Q: The target is a DUF551 domain-containing protein from Acinetobacter, and the binder is a nanobody. These are the starting sequences.
Target: MAEWISVKDELPNSDDPVLIKTSRNKIYSAYLDLEHVYEDDSVWKRTWLSNLNSAEIANYLDECEEIIQWSSMPK
Starting nanobody: EVQLLESGGGLVQPGGSLRLSCAASGRSISNLIMAWFRQAPGKERELVSEIISRRRIYYADSVKGRFTISRDNSKNTLYLQMNSLKPEDTAVYYCNALRFTIDKIYSYWGQGTLVTVSS

Predicted complex (target, then binder):
Amino acid sequence: MAEWISVKDELPNSDDPVLIKTSRNKIYSAYLDLEHVYEDDSVWKRTWLSNLNSAEIANYLDECEEIIQWSSMPK
Amino acid sequence: EVQLLESGGGLVQPGGSLRLSCAASGRSISNLIMAWFRQAPGKERELVSEIISRRRIYYADSVKGRFTISRDNSKNTLYLQMNSLKPEDTAVYYCNALRFTIDKIYSYWGQGTLVTVSS
Repeated sequence: MAEWISVKDELPNSDDPVLIKTSRNKIYSAYLDLEHVYEDDSVWKRTWLSNLNSAEIANYLDECEEIIQWSSMPK
Repeated sequence: EVQLLESGGGLVQPGGSLRLSCAASGRSISNLIMAWFRQAPGKERELVSEIISRRRIYYADSVKGRFTISRDNSKNTLYLQMNSLKPEDTAVYYCNALRFTIDKIYSYWGQGTLVTVSS
């Protein structure tokens, strides 16, 4: 059975489909995109994207709403 | 925390092969970005190969076609298969893991395993 993992403890693999839960208890089907911002600088960009249309999940959130947890996809 | 322990290094003739292992403990590696670095005497440490995601694997130009990175999440172990070894591959090889959180990136390093390619 999949467990909810705090984003403060660990983020999922880049590109893997997951479920995410927000601070308002909303659930989305999403994936994390991790990209180097500058080659050789080890600077990384984190972006949550919808599995449905690759739109940024942030576009659907209220001003104070945050992504707080994620879980592996069922099956 | 994550502890990494490399093994599989040794002395090998040019053209030979070695398989390095990096056993992880303390945390599952399944969501970590895993990499191999190497450092030759008198040189700076360099990235050899990195698994960013299932579809995104990086190899340095000097090792492409000869080295293969892989991992076995059930054994919590990262591997580096090194074929067609050259004297230039002589170095201490280090396992690296990155754990991403929303706020920080935590970096973990092993102590290294020595690979010597010489006749």
What is known about this target, and where does the nanobody sit on it?

A: DUF marks a domain of unknown function, and the sequence shown may be one domain of the full protein. The site combines a loop, Val7 to Asp15, with neighboring strands carrying Asp33, Leu34, His36, Trp44, Arg46 and Trp70. It is greasy around Trp44 and acidic at Asp9, Glu10, Asp15 and Asp33. In the nanobody, Arg27 and Arg56 pair with those acids, while Ile33, Ile52, Leu98, Phe100 and Ile105 cover Trp44. Residues are counted straight along each chain, not by an antibody scheme.

Q: Are these contacts and effects measured?

A: No. Every structure and every binding outcome discussed here is computed, and none has been tested in a laboratory.

Q: The first candidate is I33V/L98W/R99P. True or false: relative to the starting design, it is predicted to favor binding.

A: Ile33 and Leu98 both pack on the target's Trp44, and the Arg99 side chain hydrogen-bonds to the backbone of Asp9. False; the prediction is much weaker binding, so the starting design remains the best design so far. The model finds no reliable placement for the new side chains. One likely factor is that proline cannot replace arginine's polar contact, but the three replacements are not separated.

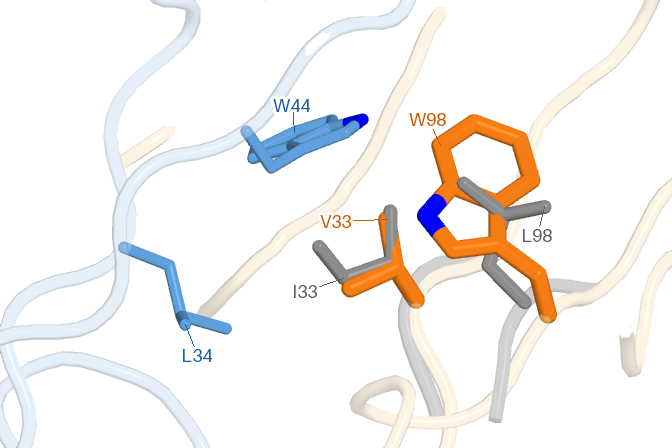
Close-up of L98W and I33V, old side chains gray and new ones orange, beside the target's Leu34 and Trp44 in blue, with the variant laid onto the earlier design's pose. Dashes in these pictures mark polar contacts in a single prediction; the text follows the consensus of the predictions, so the two can differ.

Q: Next is L32E/S53E/R99I. Is this candidate predicted to bind less well than the best design so far?

A: Leu32 only grazes the target's Asn13. Ser53 packs on Ser14 and Asp15 and hydrogen-bonds to Asp15, and Arg99 holds the Asp9 backbone. Yes, far less well by prediction, and the best design so far stands. No trustworthy interface emerges. Two added negative charges near an acidic loop probably repel it, though the loss of Arg99 could matter as much.

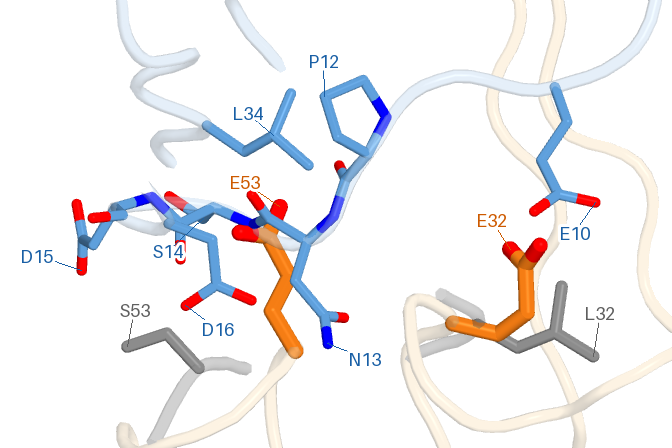
Close-up of S53E and L32E near the target's Glu10, Asn13, Ser14 and Asp15, with the variant laid onto the earlier design's pose.

Q: Which direction does predicted binding move with R27F/F100W/K104Y?

A: Arg27 forms salt bridges with the target's Asp9 and Glu10. Phe100 packs on Leu11, Leu34, Trp44 and Arg46 and pairs backbone to backbone with Leu11. Lys104 uses its backbone to reach Arg46. The predicted direction is sharply downward, and the candidate is set aside. Its contacts cannot be read with confidence. Phenylalanine has no charge to offer the two acids, which may contribute to the loss.

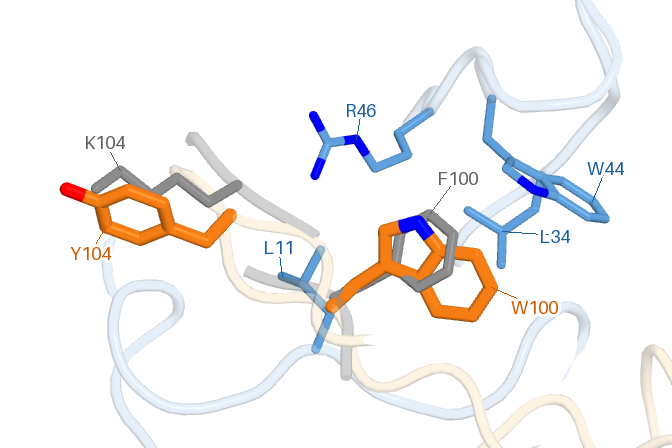
Close-up of F100W and K104Y near the target's Leu11, Leu34, Trp44 and Arg46.

Q: L98P/F100I/I105Y: keep or toss, going by predicted binding?

A: All three old residues, Leu98, Phe100 and Ile105, pack on the target's Trp44, and Phe100 also covers Leu11, Leu34 and Arg46. Toss; predicted binding drops heavily, and the best design so far is unchanged. The new arrangement is unresolved. Remodeling three neighbors on one greasy patch plausibly spoils their fit, but no single replacement can be blamed.

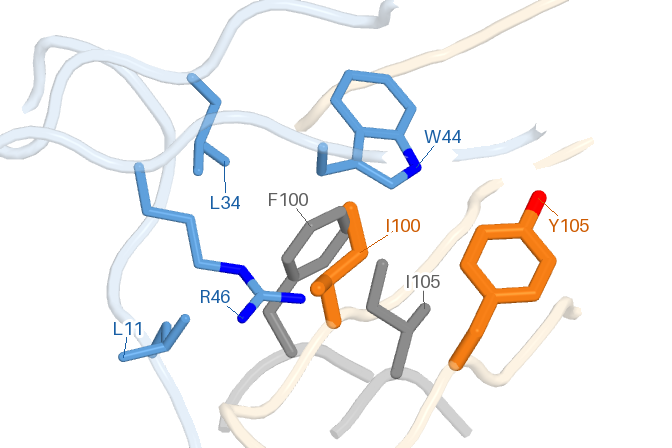
Close-up of F100I and I105Y near the target's Leu11, Leu34, Trp44 and Arg46.

Q: Will I33L/L98S/K104P let the binder engage the target more strongly, by prediction?

A: Ile33 and Leu98 pack on Trp44, and the Lys104 backbone hydrogen-bonds to Arg46. No, much less strongly, according to the prediction, so this one is not carried forward. The model offers no dependable contacts. Small, polar serine is probably a poor substitute for leucine against Trp44, and proline lacks the backbone hydrogen that ordinary residues can donate; either could be involved.

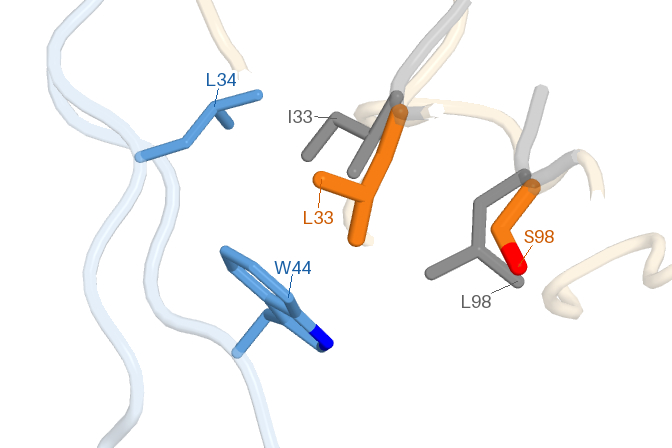
Close-up of I33L and L98S near the target's Leu34 and Trp44, with the variant laid onto the earlier design's pose.

Q: What does R27Y, on its own, do to the binder's predicted affinity?

A: Arg27 makes salt bridges with the target's Asp9 and Glu10. The replacement is predicted to lower affinity, and arginine stays. Tyr27 keeps only a hydrogen bond to Glu10. The likely reason is charge: tyrosine is neutral, so it cannot form a salt bridge with either acid.

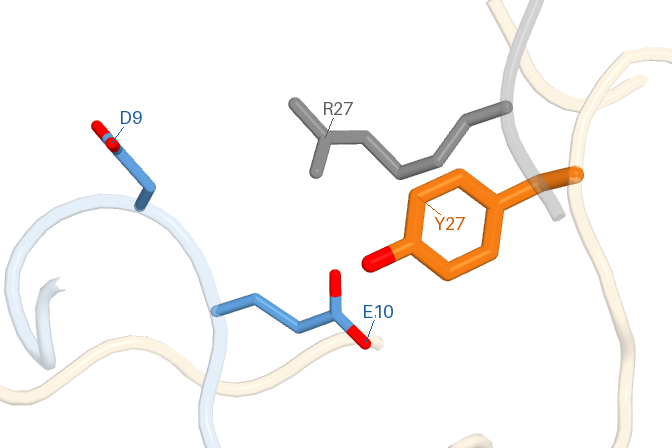
Close-up of R27Y near the target's Asp9 and Glu10.

Q: True or false: N31Y/I52F/I105R is predicted to favor binding over the best design so far.

A: The Asn31 side chain hydrogen-bonds to Glu10 and to the backbone of Asn13, and packs on Glu10, Pro12 and Trp70. Ile52 and Ile105 pack on Trp44. False; binding is predicted to suffer badly, and the best design so far holds its place. No clear interface is modelled. A charged arginine in place of greasy Ile105 is a plausible problem, but two other replacements came with it.

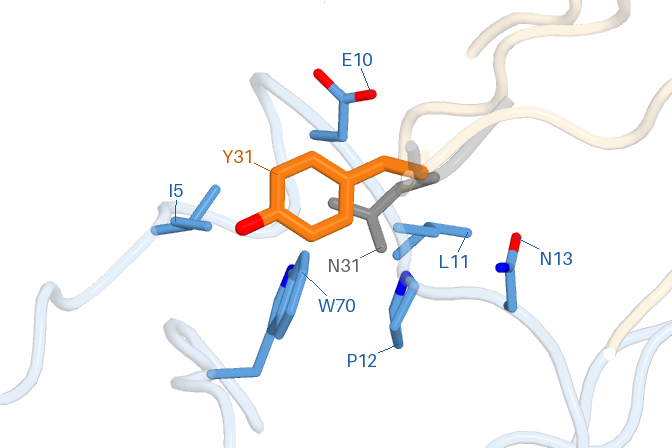
Close-up of N31Y near the target's Glu10, Pro12, Asn13 and Trp70.

Q: Does I52M/L98F/F100L bind less well than the best design so far, by prediction?

A: Ile52 and Leu98 pack on Trp44; Phe100 packs there too, and on Leu11, Leu34 and Arg46, while pairing with the Leu11 backbone. Yes, less well is the prediction, and the candidate is dropped. Met52 reaches Leu34 as well as Trp44, but Phe98 has no lasting contact. Leu100 keeps the backbone pairing and its packing on Leu34 and Trp44, but not on Leu11 or Arg46. The lost packing probably outweighs what Met52 gains.

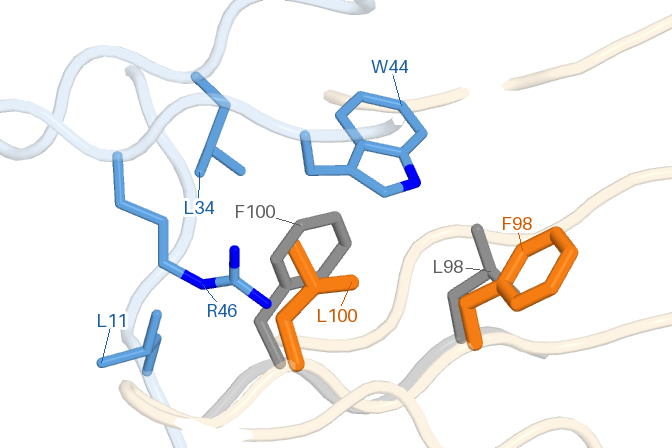
Close-up of F100L and L98F near the target's Leu11, Leu34, Trp44 and Arg46.

Q: Which way does predicted binding go with I102V alone?

A: Ile102 pairs backbone to backbone with the target's Val7 and packs on Val7 and Lys8. Upward, by prediction, so I102V becomes the best design so far. Val102 makes the same contacts as isoleucine did, so they do not explain the gain.

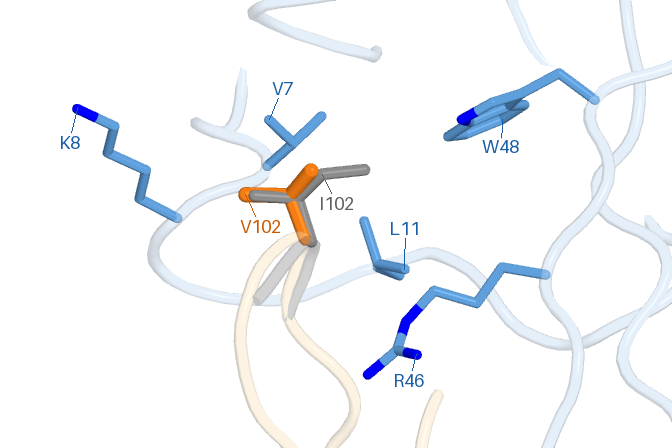
Close-up of I102V near the target's Val7, Lys8, Leu11 and Arg46.

Q: With Val102 in place, L32S: keep or toss, on predicted binding?

A: Leu32 has no lasting contact with the target in this design. Either; predicted binding is essentially unaffected, and the best design so far keeps leucine. Ser32 touches nothing steadily either, which fits the flat result. Elsewhere, Arg27 loses its salt bridge with Glu10 and Phe100 its packing on Arg46, yet neither change shows up in the outcome.

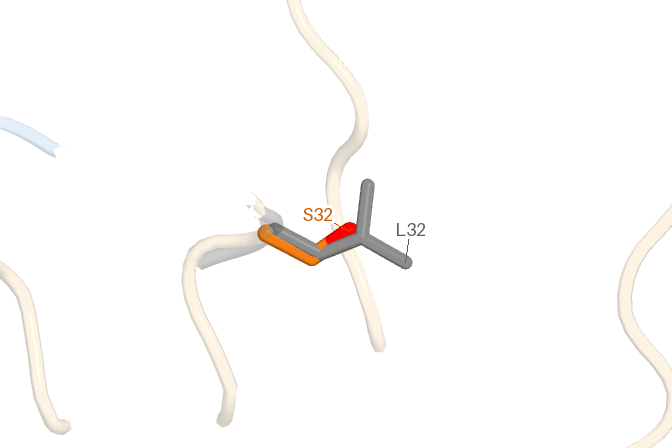
Close-up of L32S, with no target residue close enough to be drawn.

Q: Will N31F/E50L/T101E engage the target more strongly, by prediction?

A: Asn31 holds Glu10 and the Asn13 backbone and packs on Pro12 and Trp70. Glu50 hydrogen-bonds to His36 and packs on Trp44. Thr101 packs on Lys8 and Asp9, and its backbone bonds to Arg46. No, far less strongly in the prediction, so nothing is carried forward. The contacts are left undefined. Phenylalanine and leucine cannot make the side-chain hydrogen bonds of Asn31 and Glu50, a likely but unisolated cost.

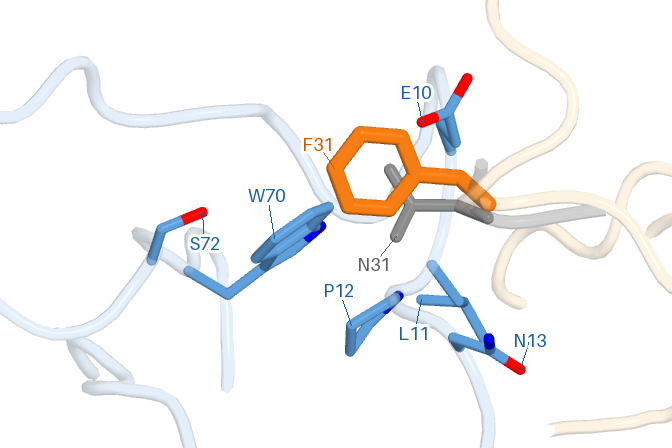
Close-up of N31F near the target's Glu10, Pro12, Asn13 and Trp70, with the variant laid onto the earlier design's pose.

Q: What does S30E/R99S/I105V do to predicted affinity?

A: The Ser30 backbone bonds to Asn13, the Arg99 side chain to the Asp9 backbone, and Ile105 packs on Trp44. It is predicted to lower affinity greatly, and the best design so far remains. Glu30 and Val105 keep the old contacts, but Ser99 has none that lasts. Elsewhere, Arg27 loses its bridge to Asp9, Asn31 its packing on Trp70 and Ile52 its packing on Trp44, while the Val102 backbone gains a bond to Arg46. Shorter Ser99 probably cannot reach as arginine did, though the trio hides its share.

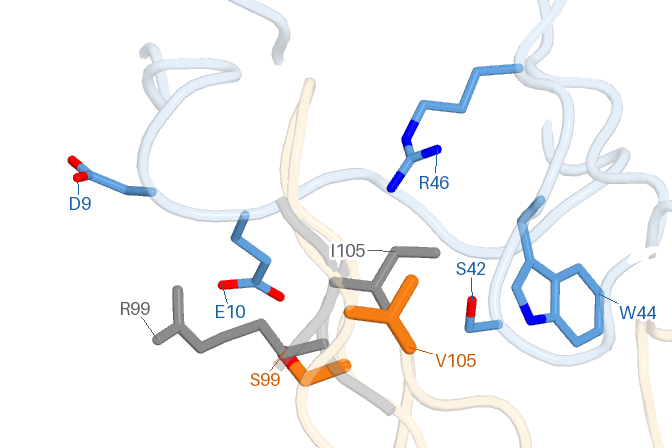
Close-up of I105V and R99S near the target's Asp9, Glu10, Trp44 and Arg46.

Q: True or false: R56F/F100M/T101E is predicted to favor binding.

A: Arg56 forms salt bridges with Asp15 and Asp33 and hydrogen-bonds to Ser14 and the Leu34 backbone. Phe100 packs on Leu11, Leu34, Trp44 and Arg46, and Thr101 on Lys8 and Asp9. False; it is predicted to disfavor binding strongly, and the best design so far is kept. No believable pose replaces the old one. Losing the positive charge at 56 probably hurts beside two aspartates, but the other replacements are confounded with it.

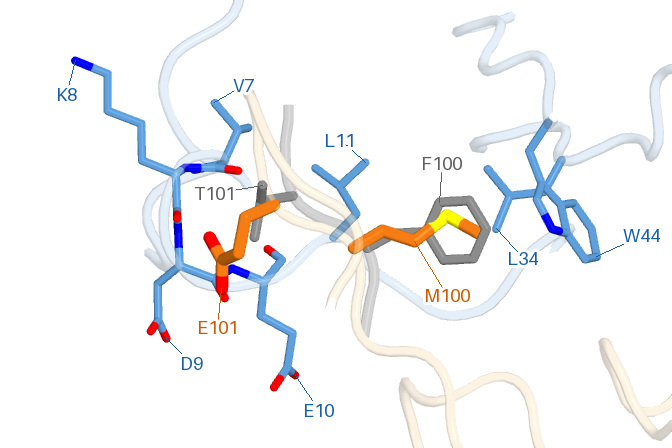
Close-up of F100M and T101E near the target's Lys8, Asp9, Leu11 and Trp44, with the variant laid onto the earlier design's pose.

Q: Is I105R, this time alone, predicted to bind less well than the best design so far?

A: Ile105 packs on the target's Trp44. Yes, far less well by prediction, so isoleucine stays. Arg105 gives up Trp44 and instead packs on Ser42 and hydrogen-bonds to its backbone. A charged side chain is probably a poor trade for a greasy one at this hydrophobic patch.

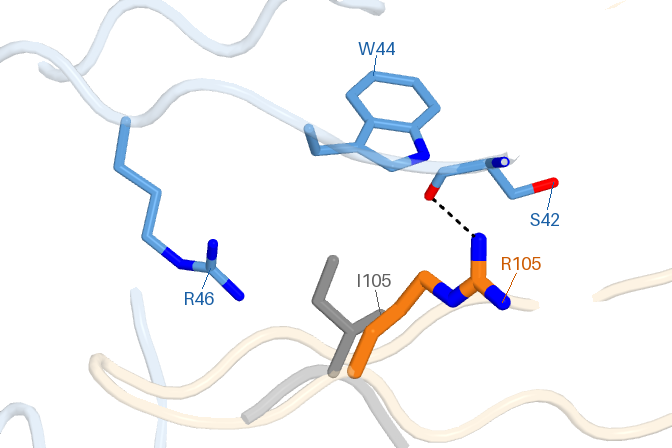
Close-up of I105R near the target's Ser42, Trp44 and Arg46.

Q: Which direction does predicted binding take with E50Y/S53T/R99N?

A: Glu50 bonds to His36 and packs on Trp44, Ser53 packs on Ser14 and Asp15 and bonds to Asp15, and Arg99 holds the Asp9 backbone. Steeply downward, the prediction says, and the best design so far is untouched. The modelled interface is too uncertain to interpret. Asparagine is shorter than arginine and may not span to Asp9, but the result belongs to all three replacements.

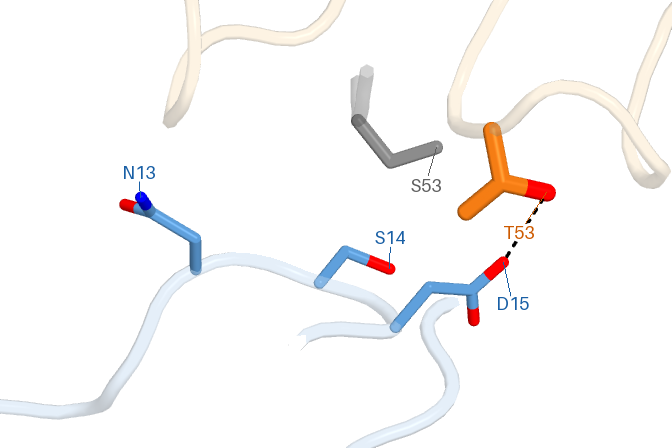
Close-up of S53T near the target's Asn13, Ser14 and Asp15.

Q: S53A/R56N/R99M: keep or toss, by predicted binding?

A: Ser53 bonds to Asp15, Arg56 bridges Asp15 and Asp33, and Arg99 bonds to the Asp9 backbone. Toss; predicted binding falls dramatically, and the best design so far carries on. No firm contacts can be assigned. The candidate removes two positive charges from an acidic site, a plausible cause that the grouping cannot confirm.

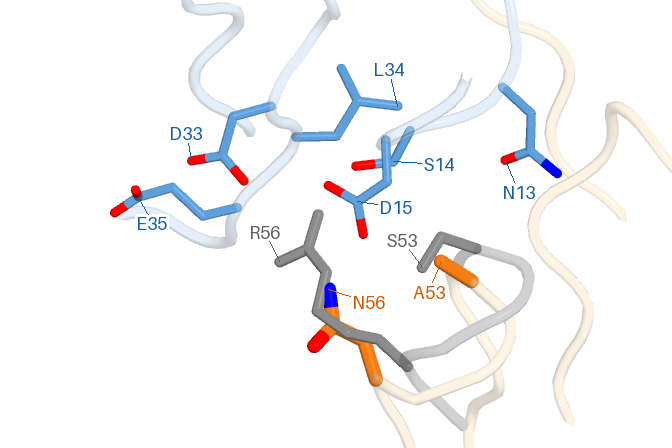
Close-up of S53A and R56N near the target's Ser14, Asp15, Asp33 and Leu34.

Q: Will S53G/Y58K/K104D engage the target more strongly, by prediction?

A: Ser53 packs on Ser14 and Asp15 and bonds to Asp15. Tyr58 merely brushes Glu39, and the Lys104 backbone bonds to Arg46. Yes, more strongly, the prediction says, and this becomes the best design so far. Gly53 bonds through its backbone to Asn13, Lys58 forms a salt bridge with Asp41, and Asp104 keeps the backbone bond. Leu32 gains a backbone bond to Asn13 and Glu50 packs on His36, while Asn31 loses its bond to the Asn13 backbone. The new charge pair at Lys58 may help, but the gain belongs to the trio.

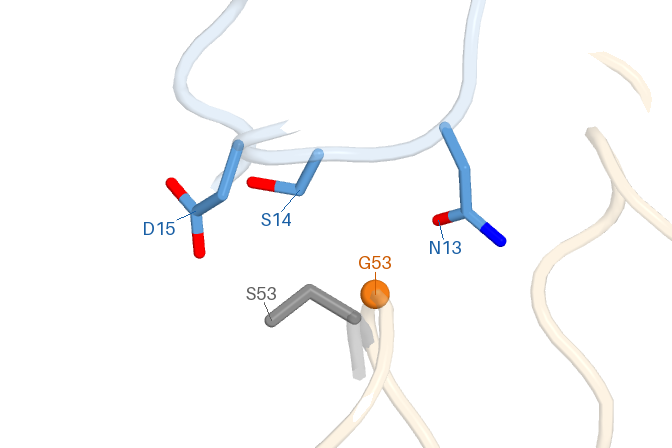
Close-up of S53G near the target's Asn13, Ser14 and Asp15.

Q: From there, what does I33V/G53S/R56K do to predicted affinity?

A: Ile33 packs on Leu34 and Trp44, the Gly53 backbone bonds to Asn13, and Arg56 bridges Asp15 and Asp33 while bonding to Ser14 and the Leu34 backbone. It is predicted to raise affinity, so the trio is carried forward. Val33 touches its neighbors only lightly. Ser53 regains its contacts with Ser14 and Asp15, and Lys56 keeps every contact of Arg56, as its matching positive charge would allow. Around them, the Asn31 side chain recovers the Asn13 backbone but loses Glu10; Ile52 gains a backbone bond to Asn13, and Ser30 and Leu32 lose theirs. Which replacement helps most is unresolved.

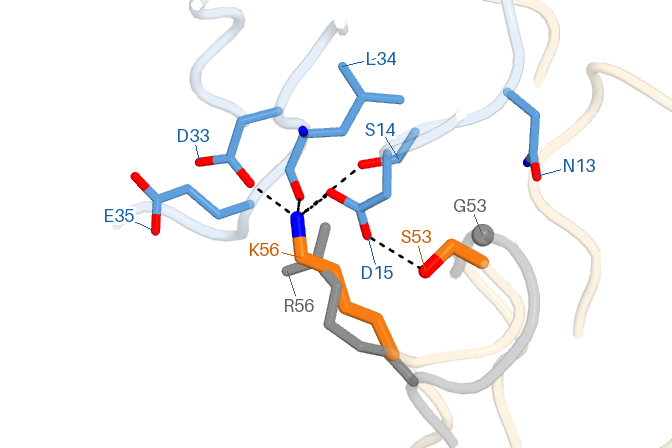
Close-up of R56K and G53S near the target's Ser14, Asp15, Asp33 and Leu34.

Q: True or false: F100L, alone on this design, is predicted to favor binding.

A: Phe100 pairs with the Leu11 backbone and packs on Leu11, Leu34 and Trp44. False; it is predicted to disfavor binding, and phenylalanine stays. Leu100 keeps everything except the packing on Leu11. Asn31 regains Glu10, Val33 packs on Trp44 and Lys58 bridges Asp41, but Asn31 loses Trp70 and Glu50 loses Trp44. The smaller, non-aromatic side chain probably covers the patch less fully.

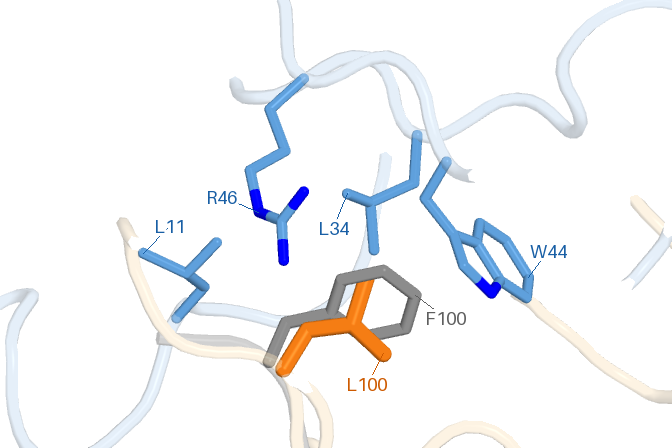
Close-up of F100L near the target's Leu11, Leu34, Trp44 and Arg46.

Q: Which design is the overall best, then?

A: The one carrying I33V, R56K, Y58K, I102V and K104D, with Ser53 back as it began. It is predicted to bind far better than the starting design, through a confidently modelled interface.
Final nanobody: EVQLLESGGGLVQPGGSLRLSCAASGRSISNLVMAWFRQAPGKERELVSEIISRRKIKYADSVKGRFTISRDNSKNTLYLQMNSLKPEDTAVYYCNALRFTVDDIYSYWGQGTLVTVSS

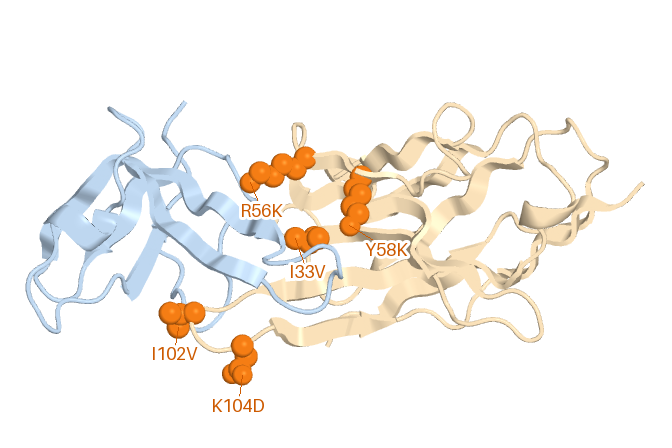
The whole final complex, target pale blue and binder pale orange, with the side chains that differ from the start as orange spheres.

Q: What does this target want from a binder?

A: The predictions favor a greasy cluster over Trp44, with positive charge facing the acids around it. Ile105 and Phe100 have the clearest support: arginine alone at 105 is strongly disfavored, and leucine alone at 100 is disfavored. Ile52 and Leu98 share the patch, but their replacements were only tried in groups.

For charge, Arg27 suits Asp9 and Glu10, and tyrosine alone there is worse. Position 56 wants a positive side chain for Asp15 and Asp33: lysine keeps arginine's contacts within an improved trio, while phenylalanine and asparagine appear only in failing groups. Arg99 is worth keeping for the Asp9 backbone, since all five of its replacements sit in groups that fail badly, though none is isolated.

Polar Asn31, Glu50, Ser53 and Thr101 also look worth preserving, on the same grouped evidence; glycine at 53 is tolerated in one improved trio, and serine returns in the next. Valine at 102 is favored for reasons the contacts do not show. Position 32 accepts serine with little change. Lys58 and Asp104 arrive in an improved trio, so their separate value is open, and the Lys58 bridge to Asp41 is absent from the final contacts.

What to avoid is charge against Trp44, loss of positive charge beside the acids and, more tentatively, added negative charge near the acidic loop.